# Redesigning a minibinder for an Ldh family oxidoreductase

The target is an Ldh family oxidoreductase, possibly a single domain of it: MALESFKAQISLLLEEMVNQPEDQHEIQEQLREKLREMRAMGLPLPADLVELEKRLDDDFYAAGT

The starting binder is: SEERERLIREALRELDRRMEDIKEHFREVVEKRPLSDEQIKLYKEVFGPEFALFAVDLKRRGLFDGIKEEFIEKFKKFFEDLEEIVEEAREARQ

Here is the predicted structure of the unmutated complex.
């Protein structure tokens, strides 16, 4: 798959998620899985992802503000 | 309204700030260690859901529909910049 095709697919997915945000929890689960994979590979996390991960944990029962 | 436009400008500045911070972190990482294509792919894949959550928050606040195209263009540019960072680091290593 060409790199430009990959970027187009990601952009289309983002549009679909935003236009039909019926399952924010699915997006959150995708993010958690990717973060877990990054940690398993020993990849350094950007500070904003570390903070986002904390917010996801705080929002587990929709309690995060 | 003027308040809505102010909140939109603040959101776009925050998006730009996050993207610049991530690019600087990514540059530091790839300059210090060679990453495999799979590791680079994983970095890029985490940013989709991350920025999707940012966009969902804006939509729930009524702030997204007017800037959707700009958001998507910033997102595409972000990924182009990440590819440039990878290429620059690999050229430096030969």
């Amino acid at each position: 798959m060409a790199l430009e095709s990959f970027k187009a697919q990601i952009s289309l997915l983002l549009e679909e998620m935003v236009n039909q945000p019926e399952d924010q929890h699915e997006i959150q689960e995708q993010l958690r899985e990717k973060l877990r994979e990054m940690r398993a590979m020993g990849l350094p996390l950007p500070a904003d992802l570390v903070e986002l991960e904390k917010r996801l944990d705080d929002d587990f029962y929709a309690a995060g503000t | 309204s003027e308040e809505r436009e102010r909140l939109i400008r603040e959101a776009l500045r925050e998006l730009d700030r996050r993207m610049e911070d991530i690019k600087e972190h990514f540059r530091e990482v790839v300059e210090k260690r060679p990453l495999s294509d799979e590791q680079i792919k994983l970095y890029k894949e985490v940013f989709g859901p991350e920025f999707a959550l940012f966009a969902v928050d804006l939509k729930r606040r009524g702030l997204f529909d007017g800037i959707k195209e700009e958001f998507i263009e910033k997102f595409k540019k972000f990924f182009e910049d990440l590819e440039e960072i990878v290429e620059e680091a690999r050229e430096a290593r030969q």

Everything said here about structures and binding comes from computed predictions, not measurements.

Step 1. The first substitutions in the binder are R18M, L35K and E50N. Arg18 and Leu35 only graze the target, at Asp48 and Leu43 respectively, while Glu50 rests on target Leu49, close to the like-charged Asp48. The variant ranks worse than the starting design, which remains the parent sequence. No reliable binding arrangement emerges, so it is unclear why removing an apparent repulsion brings no net gain.

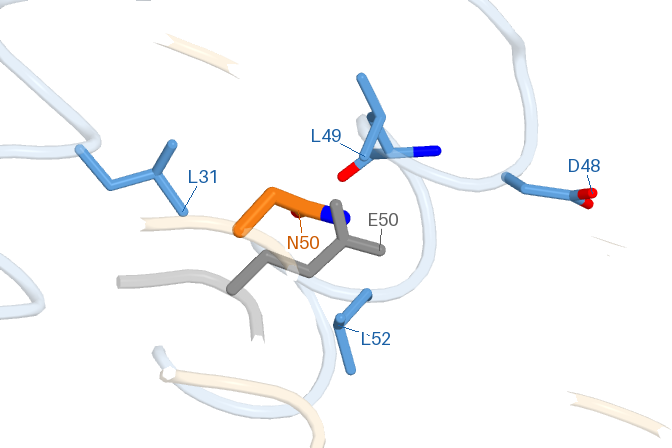
E50N near target Asp48, Leu49 and Leu52, with the old side chain in gray, the new one in orange and target residues in blue. Dashes in these pictures mark polar contacts in a single prediction; some don't hold up in repeat predictions, and the text doesn't count them.

Step 2. L42E and Y43W alter neighbors in the binder's second helix. Leu42 lies against target Lys34, Glu37 and Met38; Tyr43 touches target Met38 and Leu43 and hydrogen-bonds to the backbone of Pro44. This design is predicted to bind more weakly and is dropped. Its placement is uncertain, but a glutamate beside target Glu37 could be repelled, and tryptophan lacks tyrosine's hydroxyl.

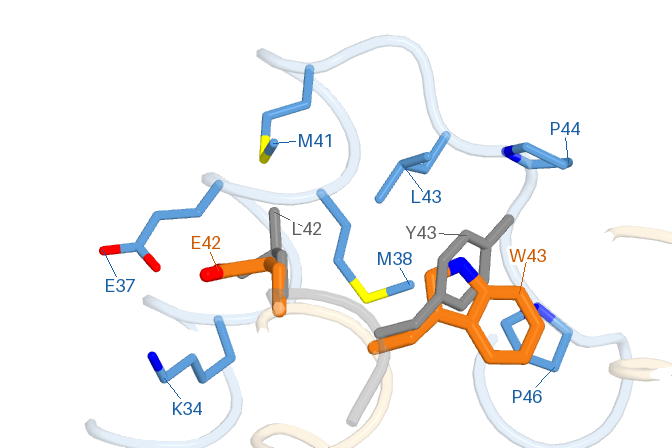
L42E and Y43W beside target Lys34, Glu37, Met38 and Pro44.

Step 3. Q39H, E45K and F75Y come together. In the parent sequence, Gln39 meets target Met41 and Leu43, Glu45 forms a salt bridge with target Lys34, and Phe75, in the third helix, covers target Ile10 and Leu14. The result is inferior by the score, with no dependable model of the complex. Turning a salt bridge into a pair of positive charges is one plausible cause.

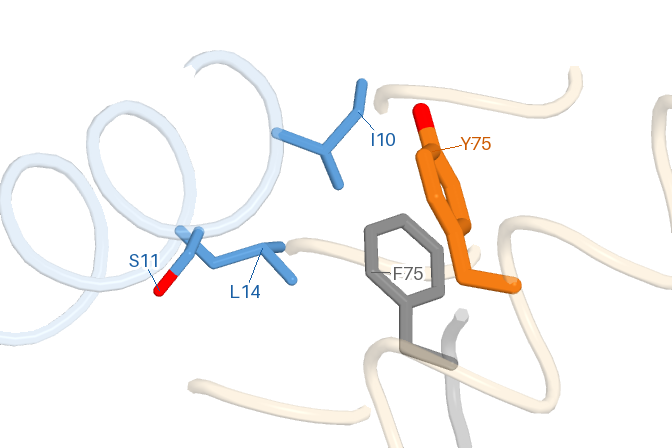
F75Y with target Ile10, Ser11 and Leu14.

Step 4. V29W, L42I and K68N change one residue in each helix. Val29 touches target Pro44, Leu42 sits on the patch around target Met38, and Lys68 leans on target Glu15. The combination ranks lower and cannot be placed with confidence. Tryptophan may be too bulky, or isoleucine's branching may fit poorly, but the effects cannot be separated.

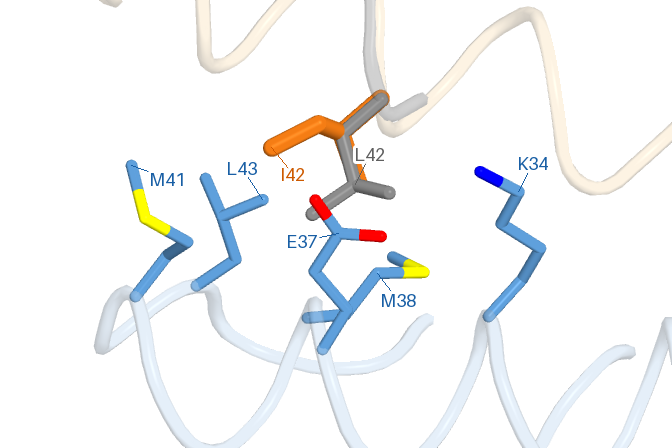
L42I facing target Lys34, Glu37, Met38 and Met41.

Step 5. Y43F, V46Q and L53M all fall in the second helix. Tyr43 bonds to the target backbone, Val46 nestles among target Lys34, Leu35, Met38 and Leu49, and Leu53 contacts target Ile27 and Gln28. Together they are expected to reduce affinity. The new contacts are uncertain, though phenylalanine cannot make tyrosine's hydrogen bond, and glutamine brings a polar amide to a largely greasy site.

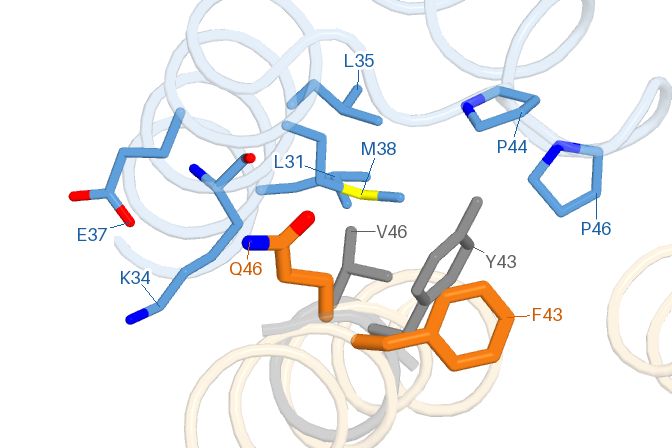
V46Q and Y43F, overlaid on the parent sequence's pose, with target Leu35, Met38 and Pro44.

Step 6. V46D revisits that enclosed valine, while F64M replaces a loop residue resting on target Val18. Weaker binding is predicted, and no trustworthy pose is found. Burying a charge is costly, so the two variants at binder position 46 suggest a need for a nonpolar side chain, although neither tests it alone.

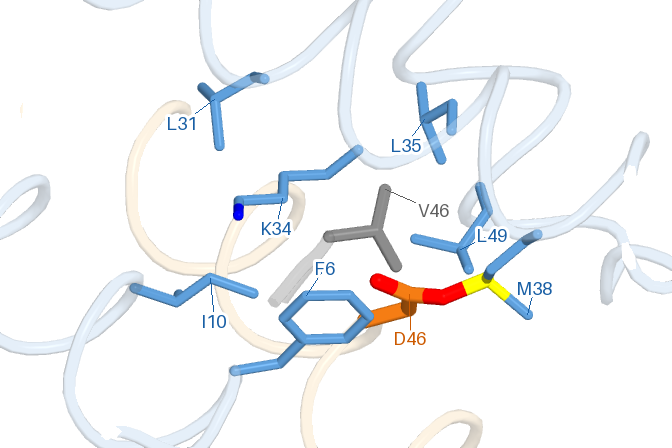
V46D among target Leu31, Lys34, Leu35, Met38 and Leu49.

Step 7. L42Y and A52E replace the leucine beside target Met38 and a second-helix alanine touching target Met17 and Ile27. The ranking is about unchanged, so the parent sequence stays. Tyr42 gives up target Lys34 but reaches Met41 and Leu43, and Glu52 keeps alanine's partners while approaching the negative target Glu16. Elsewhere, binder Lys59 gains a hydrogen bond to the target backbone and binder His25 loses one, so gains and losses may cancel.

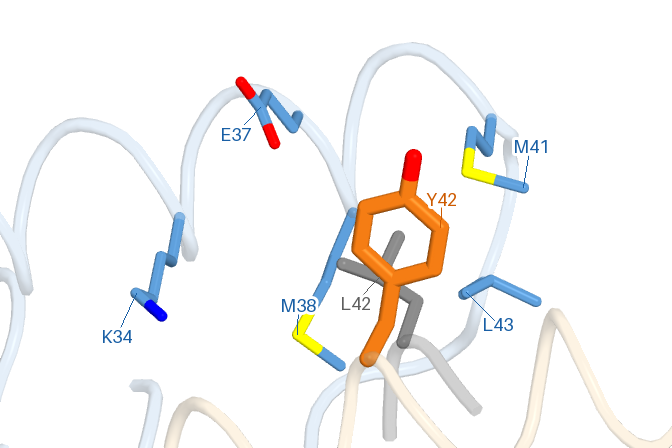
L42Y alongside target Glu37, Met38, Met41 and Leu43.

Step 8. R18A and F75L shorten two side chains: Arg18, which skims target Asp48, and Phe75, which lies over target Ile10 and Leu14. By the score, this pair is inferior. Altered packing on that hydrophobic patch may contribute, but without a convincing complex the cause remains open.

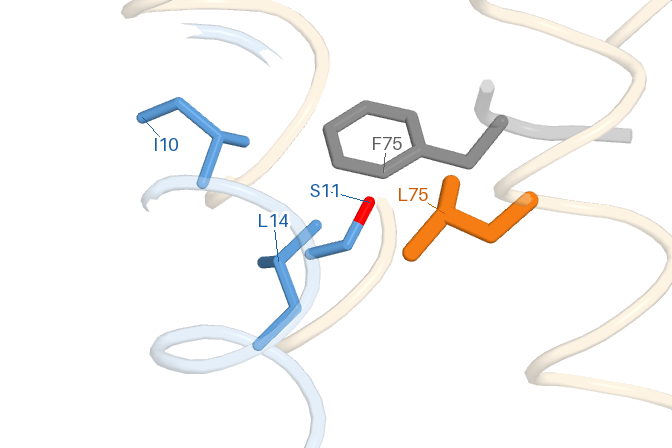
F75L next to target Ile10, Ser11 and Leu14.

Step 9. I72V and E80G modify the third helix, where Ile72 contacts target Glu15 and Glu80 contacts target Lys7. The variant ranks about level with the parent sequence and is not kept. Val72 shifts to target Leu14, and Gly80 has no lasting partner. Neither original contact appears essential.

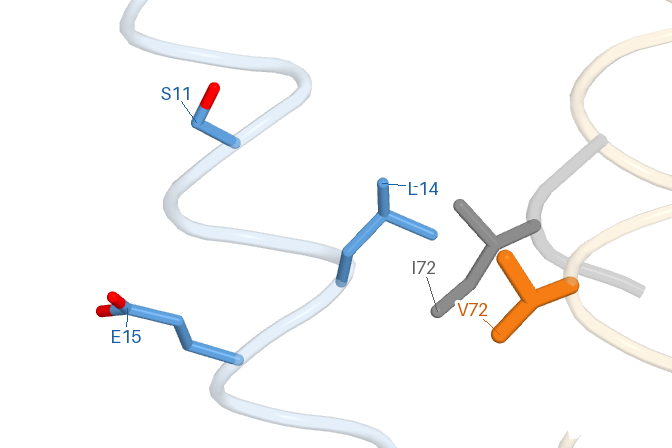
I72V near target Ser11, Leu14 and Glu15.

Step 10. A52K and E83S replace the alanine facing target Met17 and Ile27 and a third-helix glutamate touching target Leu3. Predicted binding is much the same, and the parent sequence stands. Lys52 retains both contacts and adds a salt bridge to target Glu22, while Ser83 only brushes the target. Binder position 52 seems to tolerate either charge, with no evident benefit.

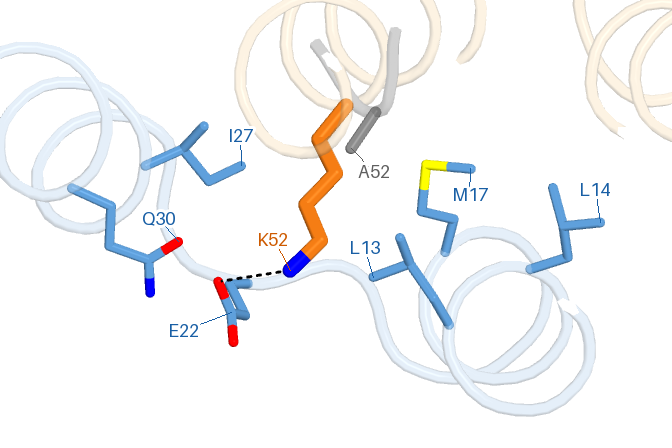
A52K with target Met17, Glu22 and Ile27.

Step 11. H25F and G48A affect the first and second helices. His25 lies along target Pro44, Leu45 and Pro46 and hydrogen-bonds to the Pro44 backbone; Gly48 has no steady partner. The design is predicted to bind more tightly and becomes the parent sequence. Phe25 covers the same loop without the hydrogen bond, and Ala48 just reaches target Ile10. A nonpolar ring may suit the prolines, and alanine may stabilize the helix; either could explain the gain.

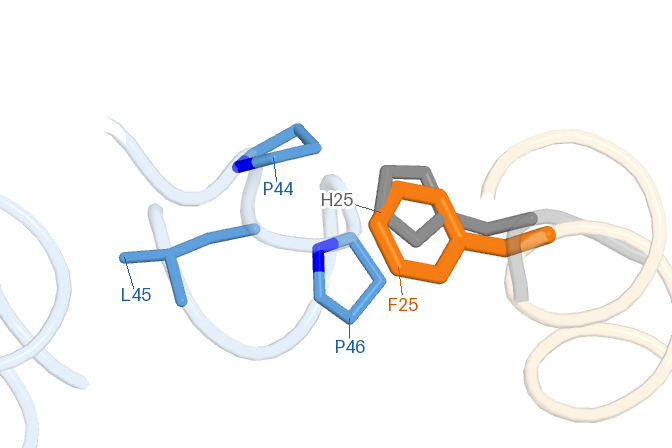
H25F against target Pro44, Leu45 and Pro46.

Step 12. Next come E45K, F64M and E80D. Glu45 and Glu80 form salt bridges with target Lys34 and Lys7 in the new parent sequence, and Phe64 touches target Val18. The trio ranks worse and yields no reliable pose. Charge reversal opposite target Lys34 is again a suspect, though F64M has now also appeared in two lower-ranking designs.

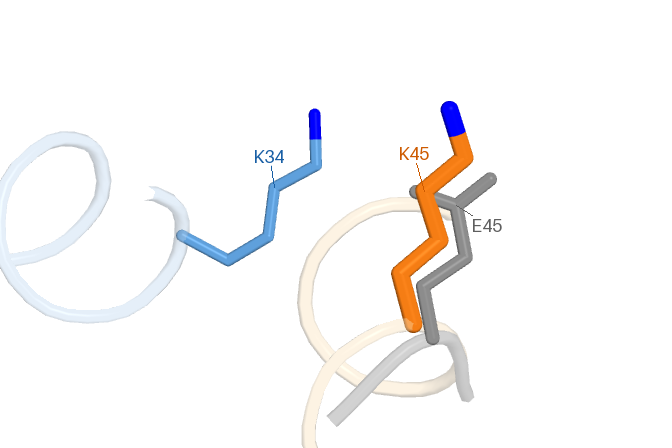
E45K opposite target Lys34.

Step 13. L42K, A48M and A52Y run along the second helix. Leu42 now contacts target Lys34, Met38 and Met41, while the alanines lightly touch target Ile10, Leu14 and Met17. The set is expected to reduce affinity and is discarded. Yet Lys42 forms a salt bridge with target Glu37, Met48 meets target Ile10 and Leu13, and Tyr52 meets target Met17 and Ile27. Binder Leu53 and Arg60 lose hold of target Gln24, but the contacts do not clearly explain the result.

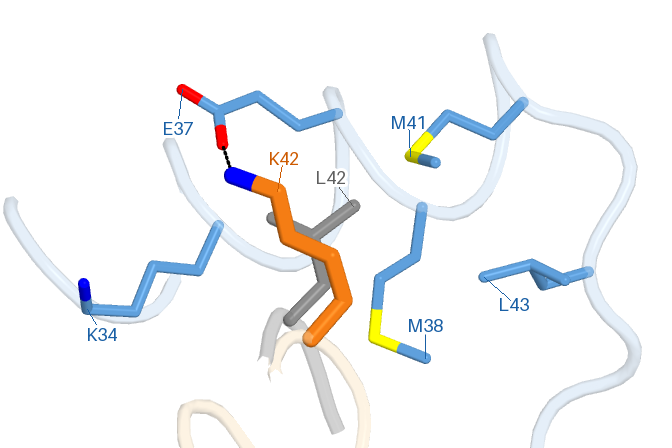
L42K beside target Lys34, Glu37, Met38 and Met41.

Step 14. K41E, P49L and D57E change lightly engaged second-helix positions. Pro49 grazes target Ile27 and Leu31, while Lys41 and Asp57 have no persistent contacts. This variant ranks higher, and all three substitutions carry forward. Leu49 settles against target Gln30 and Leu31, Glu41 skims target Phe6, and Glu57 stays free. Leucine plausibly improves both packing and helix geometry, although its contribution is not isolated.

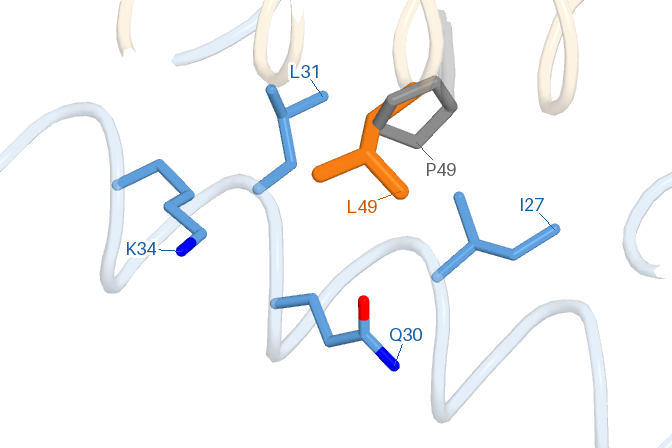
P49L with target Ile27, Gln30, Leu31 and Lys34.

Step 15. V56Y and F75V add a ring in the second helix and remove one from the third. At this point Val56 contacts target Gln24 and Phe75 contacts target Ile10. The two designs rank about equally, so the parent sequence is retained. Tyr56 hydrogen-bonds to the backbone of target Pro21, Val75 touches target Leu14, and binder Arg60 loses its bond to target Gln24. A ring at position 75 seems dispensable, at least in this pairing.

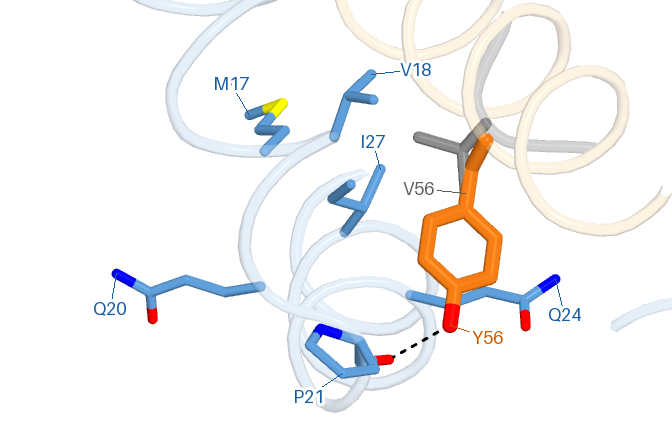
V56Y near target Met17, Pro21 and Gln24.

Step 16. K44F, A52I and F64Y span the second helix and the following loop. Lys44 rests on target Phe6, Ala52 barely reaches target Ile27, and Phe64 touches target Val18. The design is predicted to bind far more tightly and is adopted. Phe44 contacts target Met1 and Phe6, Ile52 fits against target Leu13, Leu14 and Met17, and Tyr64 stays on target Val18. Broader hydrophobic coverage is the likely reason, though no single substitution can take the credit.

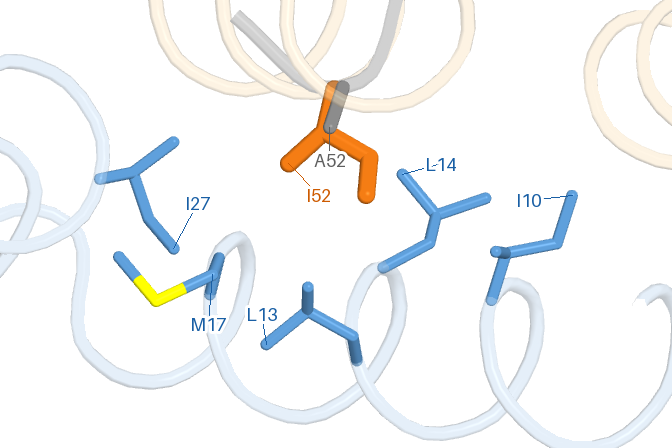
A52I among target Leu13, Leu14, Met17 and Ile27.

The best design comes from step 16, ranks far better than the start, and carries H25F, K41E, K44F, G48A, P49L, A52I, D57E and F64Y.

Its sequence is: SEERERLIREALRELDRRMEDIKEFFREVVEKRPLSDEQIELYFEVFALEFILFAVELKRRGLYDGIKEEFIEKFKKFFEDLEEIVEEAREARQ

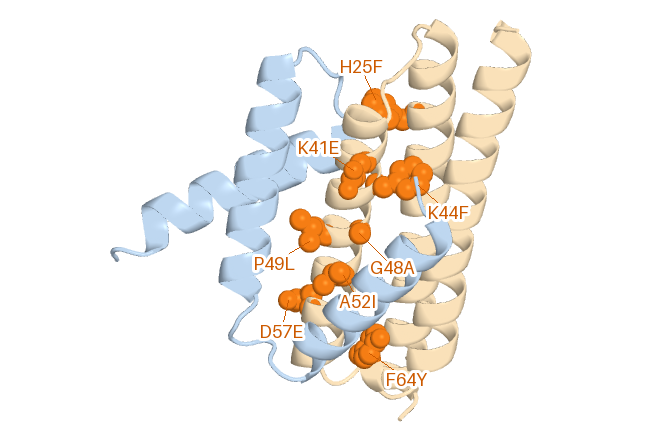
The final complex, with the target in pale blue, the binder in pale orange and side chains that differ from the start as orange spheres.

For this target, the predictions favor a broad nonpolar face centered on the binder's second helix. That means an aromatic Phe44 against target Phe6, and aliphatic side chains further along: Val46 near target Leu35 and Met38, Leu49 on target Leu31, and Ile52 on target Leu13, Leu14 and Met17. A small alanine serves at binder position 48. The rings of binder Phe25, Tyr43 and Phe47 line the target loop from Leu43 to Pro46, while binder Tyr64 covers target Val18 and the third helix's phenylalanines cover target Phe6, Ile10 and Leu14. An acidic residue at binder position 45 complements target Lys34.

The predictions disfavor designs with a polar or charged residue at binder position 46, lysine at 45, methionine at 64, or a charge or isoleucine at 42, although each appears only alongside other substitutions. New salt bridges and hydrogen bonds do not reliably raise the ranking, whereas every predicted gain includes a more hydrophobic side chain placed against a nonpolar part of the target.